The target is a CENP-V/GFA domain-containing protein, with the sequence: MESLPEAHPQEDIYEGGCACGALRFRAQGVPKRVGLCHCMTCRRIHGSAFGSYAIYEHDDVEWSGATQAWLSSELGRRHFCPVCGSVAYMEYGDRSEIDMPLGAFDQTGIFEPTYELYCCRKEPWLPRGVRTEFDMDRD

The starting design is a 73-residue minibinder: QLPKDFVFSDKDIEKVIKKIIKFRAGGDPSAFLDKSEEELQDIIHKVQGDNFTKAELKNMAKVFIKYVPENAQ

Predicted structure:
């Protein structure tokens, strides 16, 4: 039985989209980083205790379908499916990065978060000391 | 109900201040020399969004108003 070559994640295509299928994406390669965010905006838009994100270069991700956008702050624009309400992505005004919710990927178990932001807002029932924790943004 | 006030370190606050200066003024702190503490508080709120309590914003503005003249030029 021949041994398989080592995986080359940067050559892989990862796909996903919103709950209803109106928005789809293709993401090329591995994300720059994967993290959790406990800030109040992330908690509220996900209806959850936190948001989870794979961060990509904007040019490595192609979305299809029309989103509805919301300026949550001057820094960032958040996009949603206008049909089902799923959180699709966040982008920055300079289009340097695109924040992809882990829940939008079709595959599960492929990305492991390594840091957590806004841990000053982290629910007390969540485990501590598992990842690098920041009270605000990362460095 | 709003989250409880947190006391951020000056180093964490300065990271936010640097991002605001980069976003609003291309990295030039002197653009903020004419702003009052109250105006800086409003700027932090608008740039960062609805992520901080009023007390947290007030404390961040106090750090911001001291940061500007120390780092202008």
């Amino acid at each position: 039985m021949e041994s398989l070559p080592e995986a080359h994640p940067q050559e892989d295509i990862y796909e996903g989209g919103c709950a209803c299928g109106a928005l789809r994406f293709r993401a090329q390669g591995v994300p720059k980083r994967v993290g959790l965010c406990h800030c109040m905006t992330c908690r509220r838009i996900h209806g959850s205790a936190f948001g989870s994100y794979a961060i990509y270069e904007h040019d490595d991700v192609e979305w299809s379908g029309a989103t509805q956008a919301w300026l949550s702050s001057e820094l960032g624009r958040r996009h949603f499916c206008p049909v089902c309400g799923s959180v699709a992505y966040m982008e920055y005004g300079d289009r340097s990065e695109i924040d992809m919710p882990l829940g939008a990927f079709d595959q599960t178990g492929i990305f492991e978060p390594t840091y957590e932001l806004y841990c000053c807002r982290k629910e007390p029932w969540l485990p501590r000391g598992v990842r690098t924790e920041f009270d605000m943004d990362r460095d | 109900q709003l989250p409880k006030d947190f006391v951020f370190s000056d180093k964490d606050i300065e990271k936010v201040i640097k991002k605001i200066i980069k976003f609003r003024a291309g990295g030039d702190p002197s653009a903020f020399l004419d702003k009052s503490e109250e105006e800086l508080q409003d700027i932090i709120h608008k740039v960062q969004g609805d992520n901080f309590t009023k007390a947290e914003l007030k404390n961040m503005a106090k750090v911001f108003i001291k940061y500007v003249p120390e780092n202008a030029q």

The site includes the target's Cys39, Met40 and Thr41; a stretch from Ser73 to Leu75 centred on acidic Glu74; Tyr118, Cys120 and basic Arg121; and a loop in which Met136 lies between Asp135 and Asp137. The binder meets this surface with helices 1, 3 and 4, its N-terminal loop and the loop after helix 3. All structures and effects on binding described here are computed predictions, not measurements. Each trial is compared with the parent, the best design up to that point.

The first trial makes p.Asn51Asp in the loop after helix 3, and predicted affinity increases. Like asparagine, aspartate rests against the target's Cys39, hydrogen-bonds to Thr41 and uses its backbone to bond with Arg121. Binder Lys19 also gains contact with target Leu75. Since the local contacts are unchanged, the benefit may come from placing a negative charge near Arg121. This variant becomes the parent.

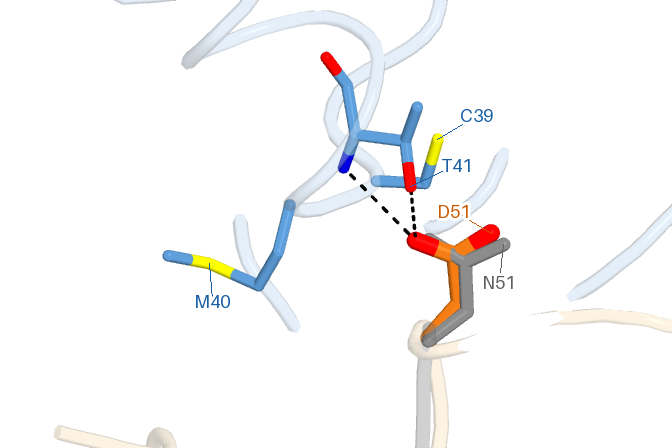
The p.Asn51Asp mutation, with the old side chain gray, the new one orange, and target Cys39, Met40 and Thr41 blue. These views use one predicted model apiece and draw its polar contacts as dashes; the text counts only contacts that most of the models share.

Combining p.Phe6His, p.Gln48Leu and p.Asp51Trp gives a much lower predicted affinity. Binder Trp51 lies against target Cys39 and Tyr118 but gives up the hydrogen bonds to Thr41. His6 trades packing on target Asp135 for a hydrogen bond, and position 48 remains marginal. Losing the polar anchor at 51 is a plausible cost, though the mutations cannot be separated.

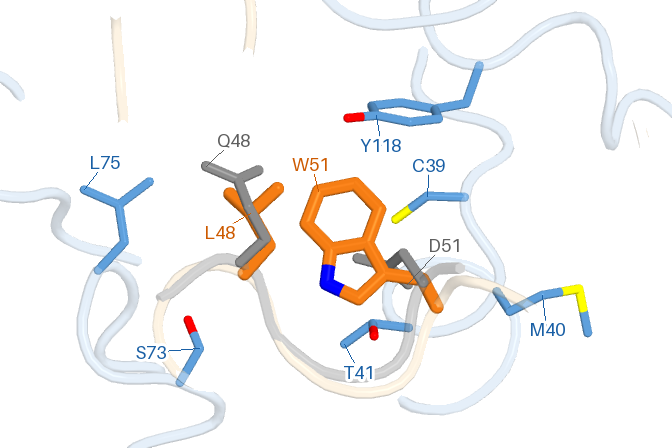
The p.Asp51Trp and p.Gln48Leu mutations near target Cys39, Thr41, Leu75 and Tyr118.

With p.Arg24Gln alone, in helix 1, the design is far less likely to bind, by the model. Arginine forms a salt bridge with target Glu74, which the shorter, neutral glutamine only grazes. Binder Phe8 also loses contact with target Asp135. The charge pair appears to be an important anchor.

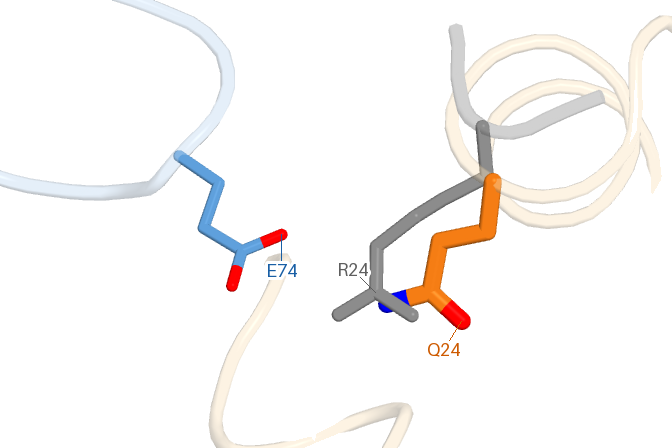
The p.Arg24Gln mutation beside target Glu74.

The helix 3 mutation p.Lys46Met underperforms in silico. The main-chain hydrogen bond to target Glu74 survives, while binder Phe8 again parts from target Asp135. Lysine may offer a longer-range attraction to Glu74 that methionine cannot.

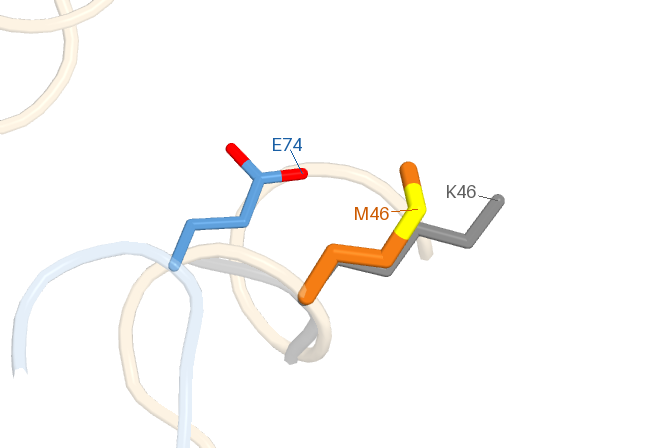
The p.Lys46Met mutation with target Glu74.

In the N-terminal loop, p.Phe6Asn lowers predicted affinity. Phenylalanine lies against target Cys120 and Asp135; asparagine keeps the former contact and hydrogen-bonds to the latter. The new bond seems not to repay the loss of the ring, perhaps because a polar group must shed water to make it.

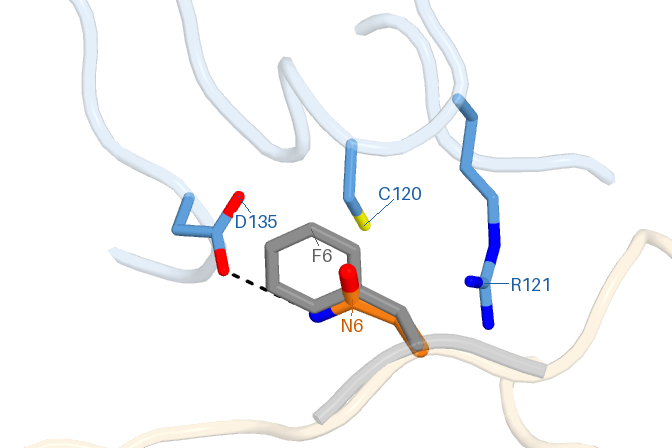
The p.Phe6Asn mutation near target Cys120, Arg121 and Asp135.

A variant carrying p.Val16Leu in helix 1 is expected to be a stronger binder. Both side chains touch target Met136, but leucine is longer and may fit more snugly against the flexible methionine. Binder Gln48 also gains a hydrogen bond to target Tyr118. Leu16 is carried forward with Asp51.

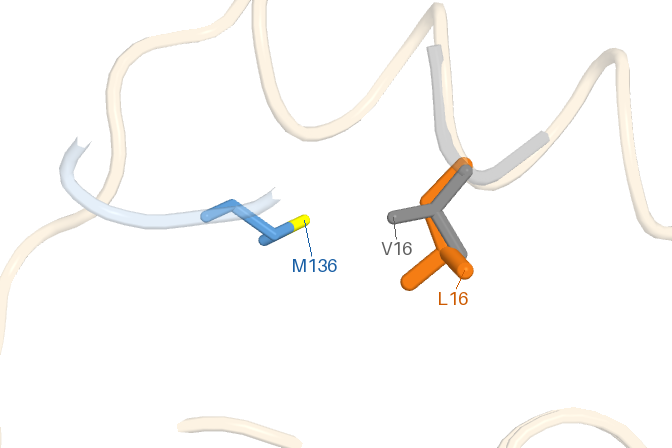
The p.Val16Leu mutation against target Met136.

When p.Arg24Gln, p.Phe52Met and p.Glu56Tyr are made together, predicted affinity decreases sharply. The variant cannot be placed reliably on the target, so its contacts are unknown. In the parent, Arg24 and Glu56 form salt bridges with target Glu74 and Arg121 respectively, and Phe52 lies against target Tyr118 and Met136. Because p.Arg24Gln is already costly alone, little can be inferred about the other two.

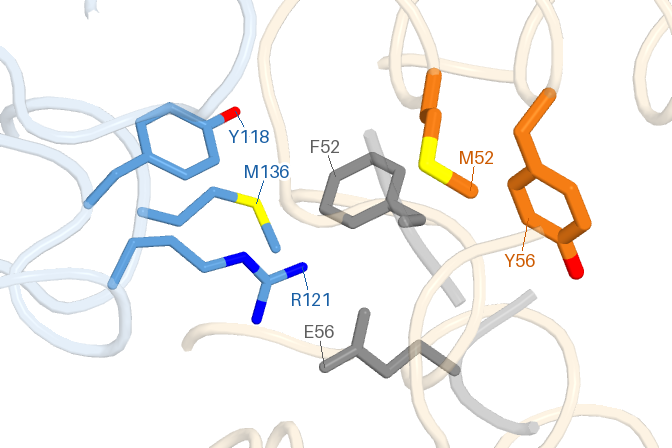
The p.Phe52Met and p.Glu56Tyr mutations, superimposed on the parent's pose, with target Tyr118, Arg121 and Met136.

The next trial joins p.Phe23His, p.His45Lys and p.Asp51Glu, and it outperforms the parent in silico. The longer Glu51 forms a salt bridge with target Arg121, hydrogen-bonds to the backbone of Met40 instead of Thr41, and nestles against Cys39, Met40 and Tyr118. Binder His23 keeps a ring against target Glu74 and Leu75 while adding a hydrogen bond to Glu74. Binder Lys45, like the histidine before it, makes no lasting contact, and Val47 loses a main-chain bond to target Leu75. The new polar contacts probably explain the gain, but none is tested alone. All three mutations pass into the parent.

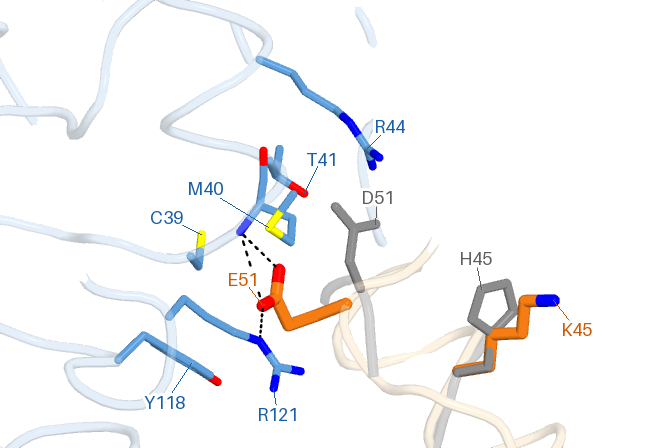
The p.Asp51Glu and p.His45Lys mutations with target Cys39, Met40, Thr41, Tyr118 and Arg121.

With p.Phe6Leu, p.Lys46Asn and p.Phe52Asp, a much weaker binder is expected. No dependable model of the complex emerges. Aspartate at 52 would put a charge where the parent's ring meets target Tyr118 and Met136, which is probably unfavorable, though positions 6 and 46 are also sensitive to mutation.

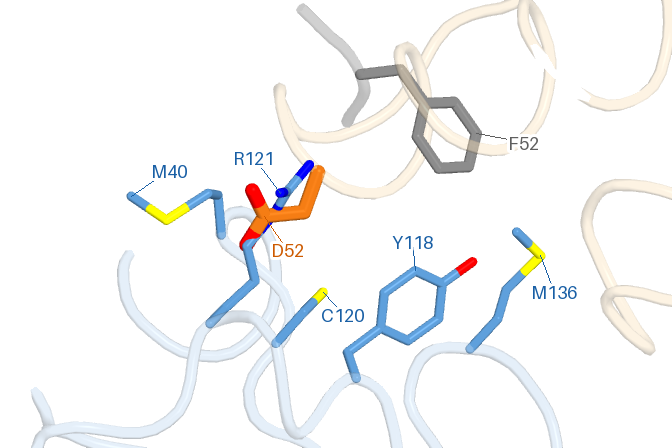
The p.Phe52Asp mutation, overlaid on the parent's pose, near target Tyr118, Cys120 and Met136.

Predicted affinity is far lower for the combination of p.Phe6Leu, p.Arg24Lys and p.Gln48Gly. Lys24 preserves the salt bridge to target Glu74, but Gly48 loses the hydrogen bond to target Tyr118. The binder's N-terminal loop also shifts: Leu6 disengages and Pro3 leaves target Met40 and Arg121, while Val7 meets target Cys120 and Phe8 meets target Tyr118 and Arg121. These substitute contacts apparently do not compensate.

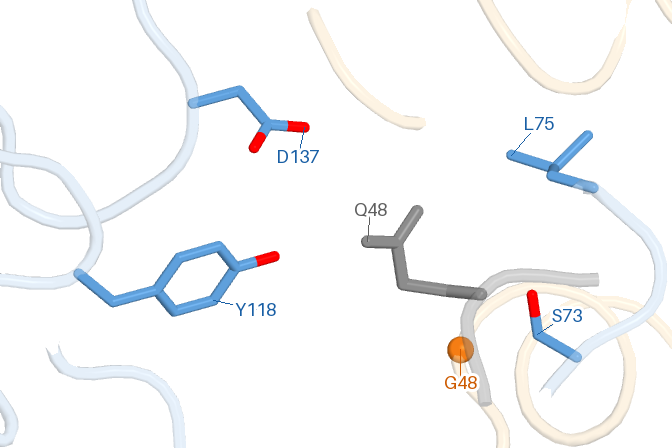
The p.Gln48Gly mutation near target Ser73, Leu75 and Tyr118.

Introducing p.Glu14Lys, p.Gln48Met and p.Glu51Asn leaves predicted affinity essentially unchanged. Asn51 gives up the salt bridge to target Arg121 but recovers hydrogen bonds to Thr41. Met48 exchanges the bond to target Tyr118 for contact with Leu75, and position 14 stays off the interface. Backbone bonds from binder Gln1 and Val47 to target Arg44 and Ser73 disappear. Gains and losses may cancel, and the parent is retained.

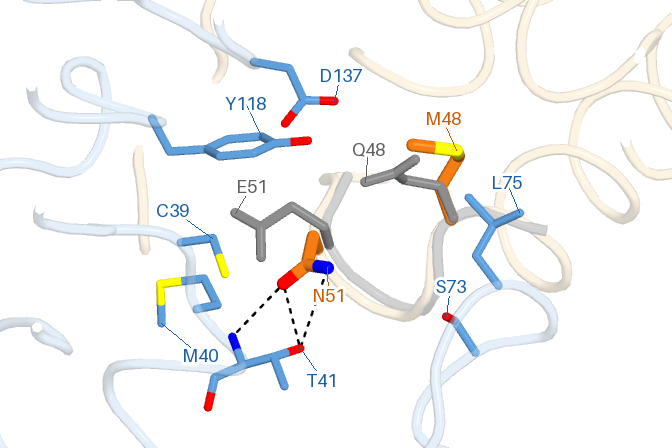
The p.Glu51Asn and p.Gln48Met mutations with target Cys39, Thr41, Leu75 and Tyr118.

The set p.Gln1Leu, p.Arg24His and p.Lys46Gln underperforms by a wide margin in silico. His24 offers target Glu74 a hydrogen bond in place of a salt bridge, Gln46 keeps its main-chain bond and leans on the same glutamate, and Leu1 lets go of target Arg44. Removing positive charge around Glu74 is a likely cause, consistent with the single mutations at 24 and 46.

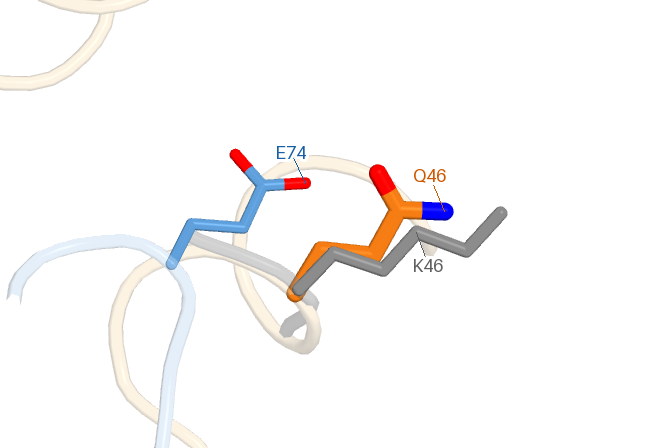
The p.Lys46Gln mutation next to target Glu74.

After p.Lys46Glu, p.Val47Glu and p.Glu51Ile, the design is much less likely to bind, by the model. Both new glutamates sit near target Glu74 and presumably repel it. Ile51 touches target Cys39, Thr41 and Tyr118 but cannot form a salt bridge with Arg121. Binder Lys19 and Val47 lose contact with target Leu75, and the hydrogen bonds from binder His23 and Gln48 vanish as well.

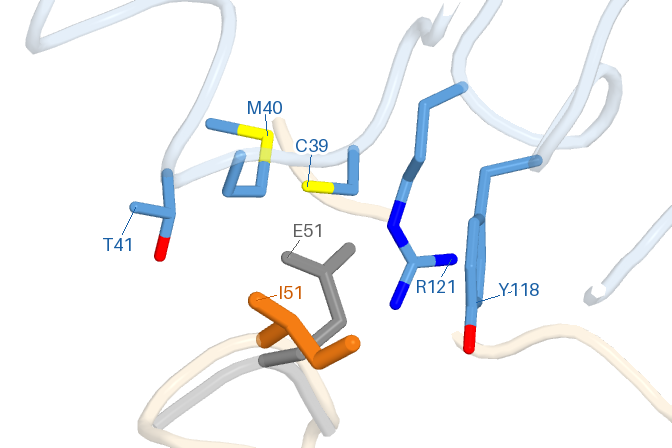
The p.Glu51Ile mutation among target Cys39, Thr41, Tyr118 and Arg121.

Predicted affinity decreases with p.Phe6Gly. Lacking a side chain, the residue merely brushes target Cys120 and Arg121. Binder Gln48 and Glu51 lose contacts with target Tyr118, and Val47 its bond to target Ser73, although Glu51 gains one to target Thr41. Together with p.Phe6Asn, this suggests that the ring's broad nonpolar surface helps seat the binder.

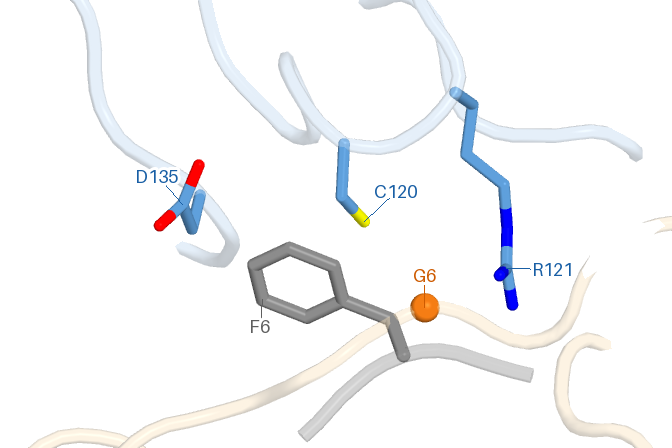
The p.Phe6Gly mutation near target Cys120, Arg121 and Asp135.

For p.Asp12Trp in helix 1, predicted affinity is much lower. The local contacts do not explain this: tryptophan removes a negative charge near target Asp135, keeps contact with Met136 and adds Phe134. Elsewhere, binder Gln1, Val47 and Glu51 lose contacts with target Arg44, Ser73 and Met40 respectively, while Glu51 gains a bond to target Thr41. The bulky ring may alter how the whole binder sits.

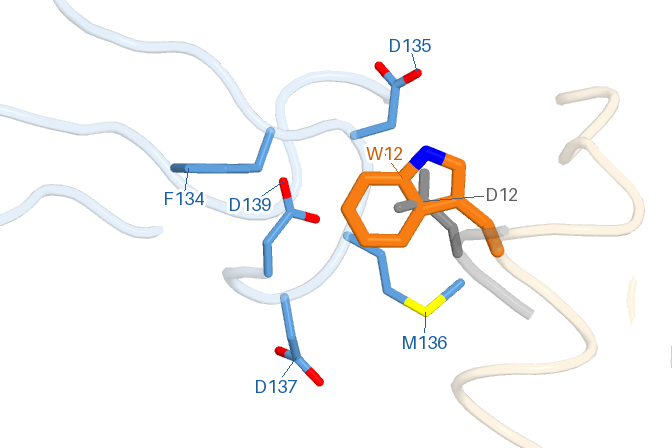
The p.Asp12Trp mutation beside target Phe134, Asp135 and Met136.

A trial of p.Lys15Arg, p.Glu51Lys and p.Phe52Leu greatly underperforms in silico. Its bound arrangement is too uncertain to interpret. Arginine could in principle keep the parent's salt bridge from position 15 to target Asp139. However, Lys51 would bring a positive charge toward target Arg121, and Leu52 would offer target Tyr118 and Met136 less surface; either could contribute.

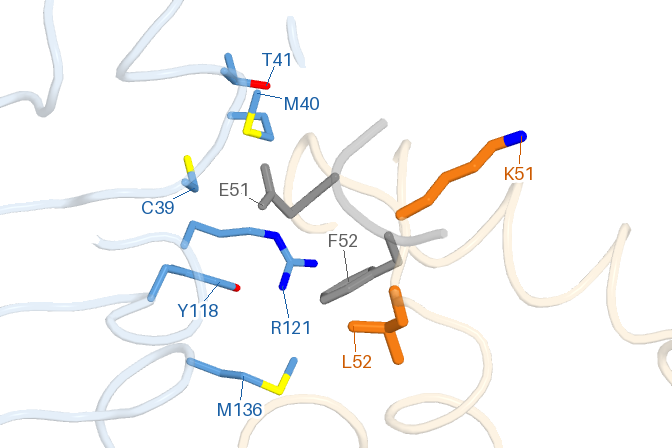
The p.Glu51Lys and p.Phe52Leu mutations, placed on the parent's pose, with target Tyr118, Arg121 and Met136.

With p.Leu2Met, the design is about as likely to bind as the parent, by the model. Neither side chain at this loop position engages the target consistently, and the mutation is not kept.

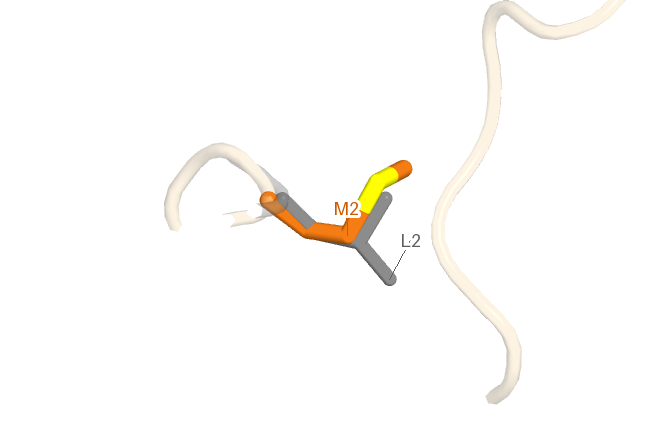
The p.Leu2Met mutation, with no target residue close enough to draw.

The helix 1 mutation p.Ile17Val performs on a par with the parent in silico. Unlike neighboring Leu16, this position makes no persistent target contact with either side chain, which probably explains the tolerance. The parent stands.

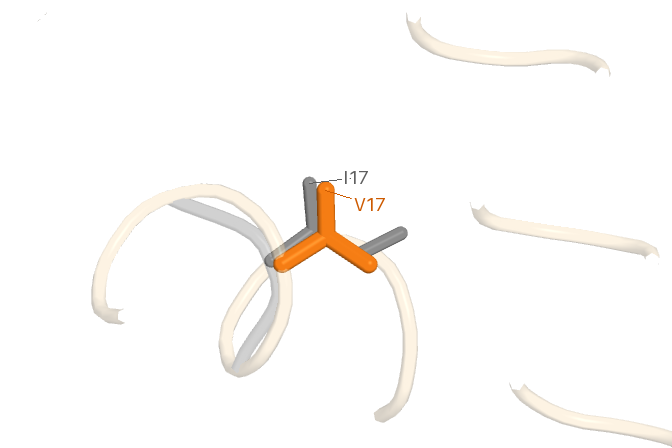
The p.Ile17Val mutation, with no target residue within drawing range.

The best design overall carries p.Val16Leu, p.Phe23His, p.His45Lys and p.Asn51Glu relative to the start. Its predicted affinity is far higher than the starting design's, and its interface is modelled with confidence. Its sequence is: QLPKDFVFSDKDIEKLIKKIIKHRAGGDPSAFLDKSEEELQDIIKKVQGDEFTKAELKNMAKVFIKYVPENAQ

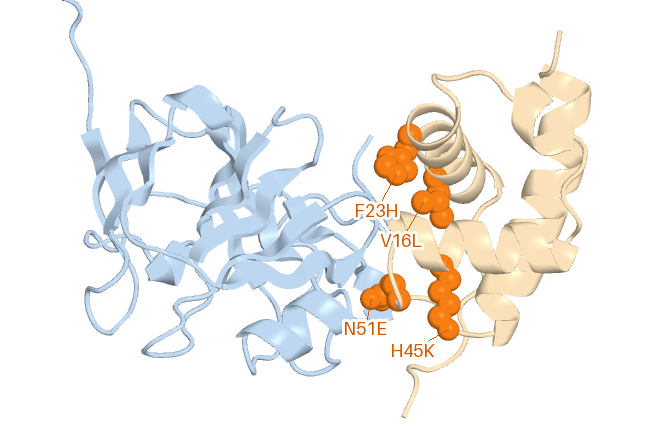
The final complex, with the target pale blue, the binder pale orange, and side chains that differ from the start as orange spheres.

Against this target, the predictions favor positive charge and hydrogen-bond donors around the target's Glu74. Binder Arg24 has the clearest support, followed by Lys46, while His23 belongs to a favorable combination. Near the target's Met40, Thr41 and Arg121, they favor a hydrogen-bond acceptor at binder position 51, preferably acidic, although asparagine holds level in one combination. Binder Glu56 also pairs with that arginine.

The favored nonpolar contacts come from binder Leu16 on target Met136 and binder Phe6 on target Cys120 and Asp135. Binder Phe8 and Phe52 complete this patch, and Lys15 and Lys19 pair with target Asp139 and Asp137, though none of these four is tested alone. Binder positions 2 and 17 tolerate conservative changes without benefit.

The predictions argue against neutralizing position 24 or 46, replacing the ring at 6 with a small or polar residue, and putting tryptophan at 12. On the less direct evidence of combined mutations, they also disfavor acids at 46 and 47, a hydrophobic or basic residue at 51, and the loss of phenylalanine at 52.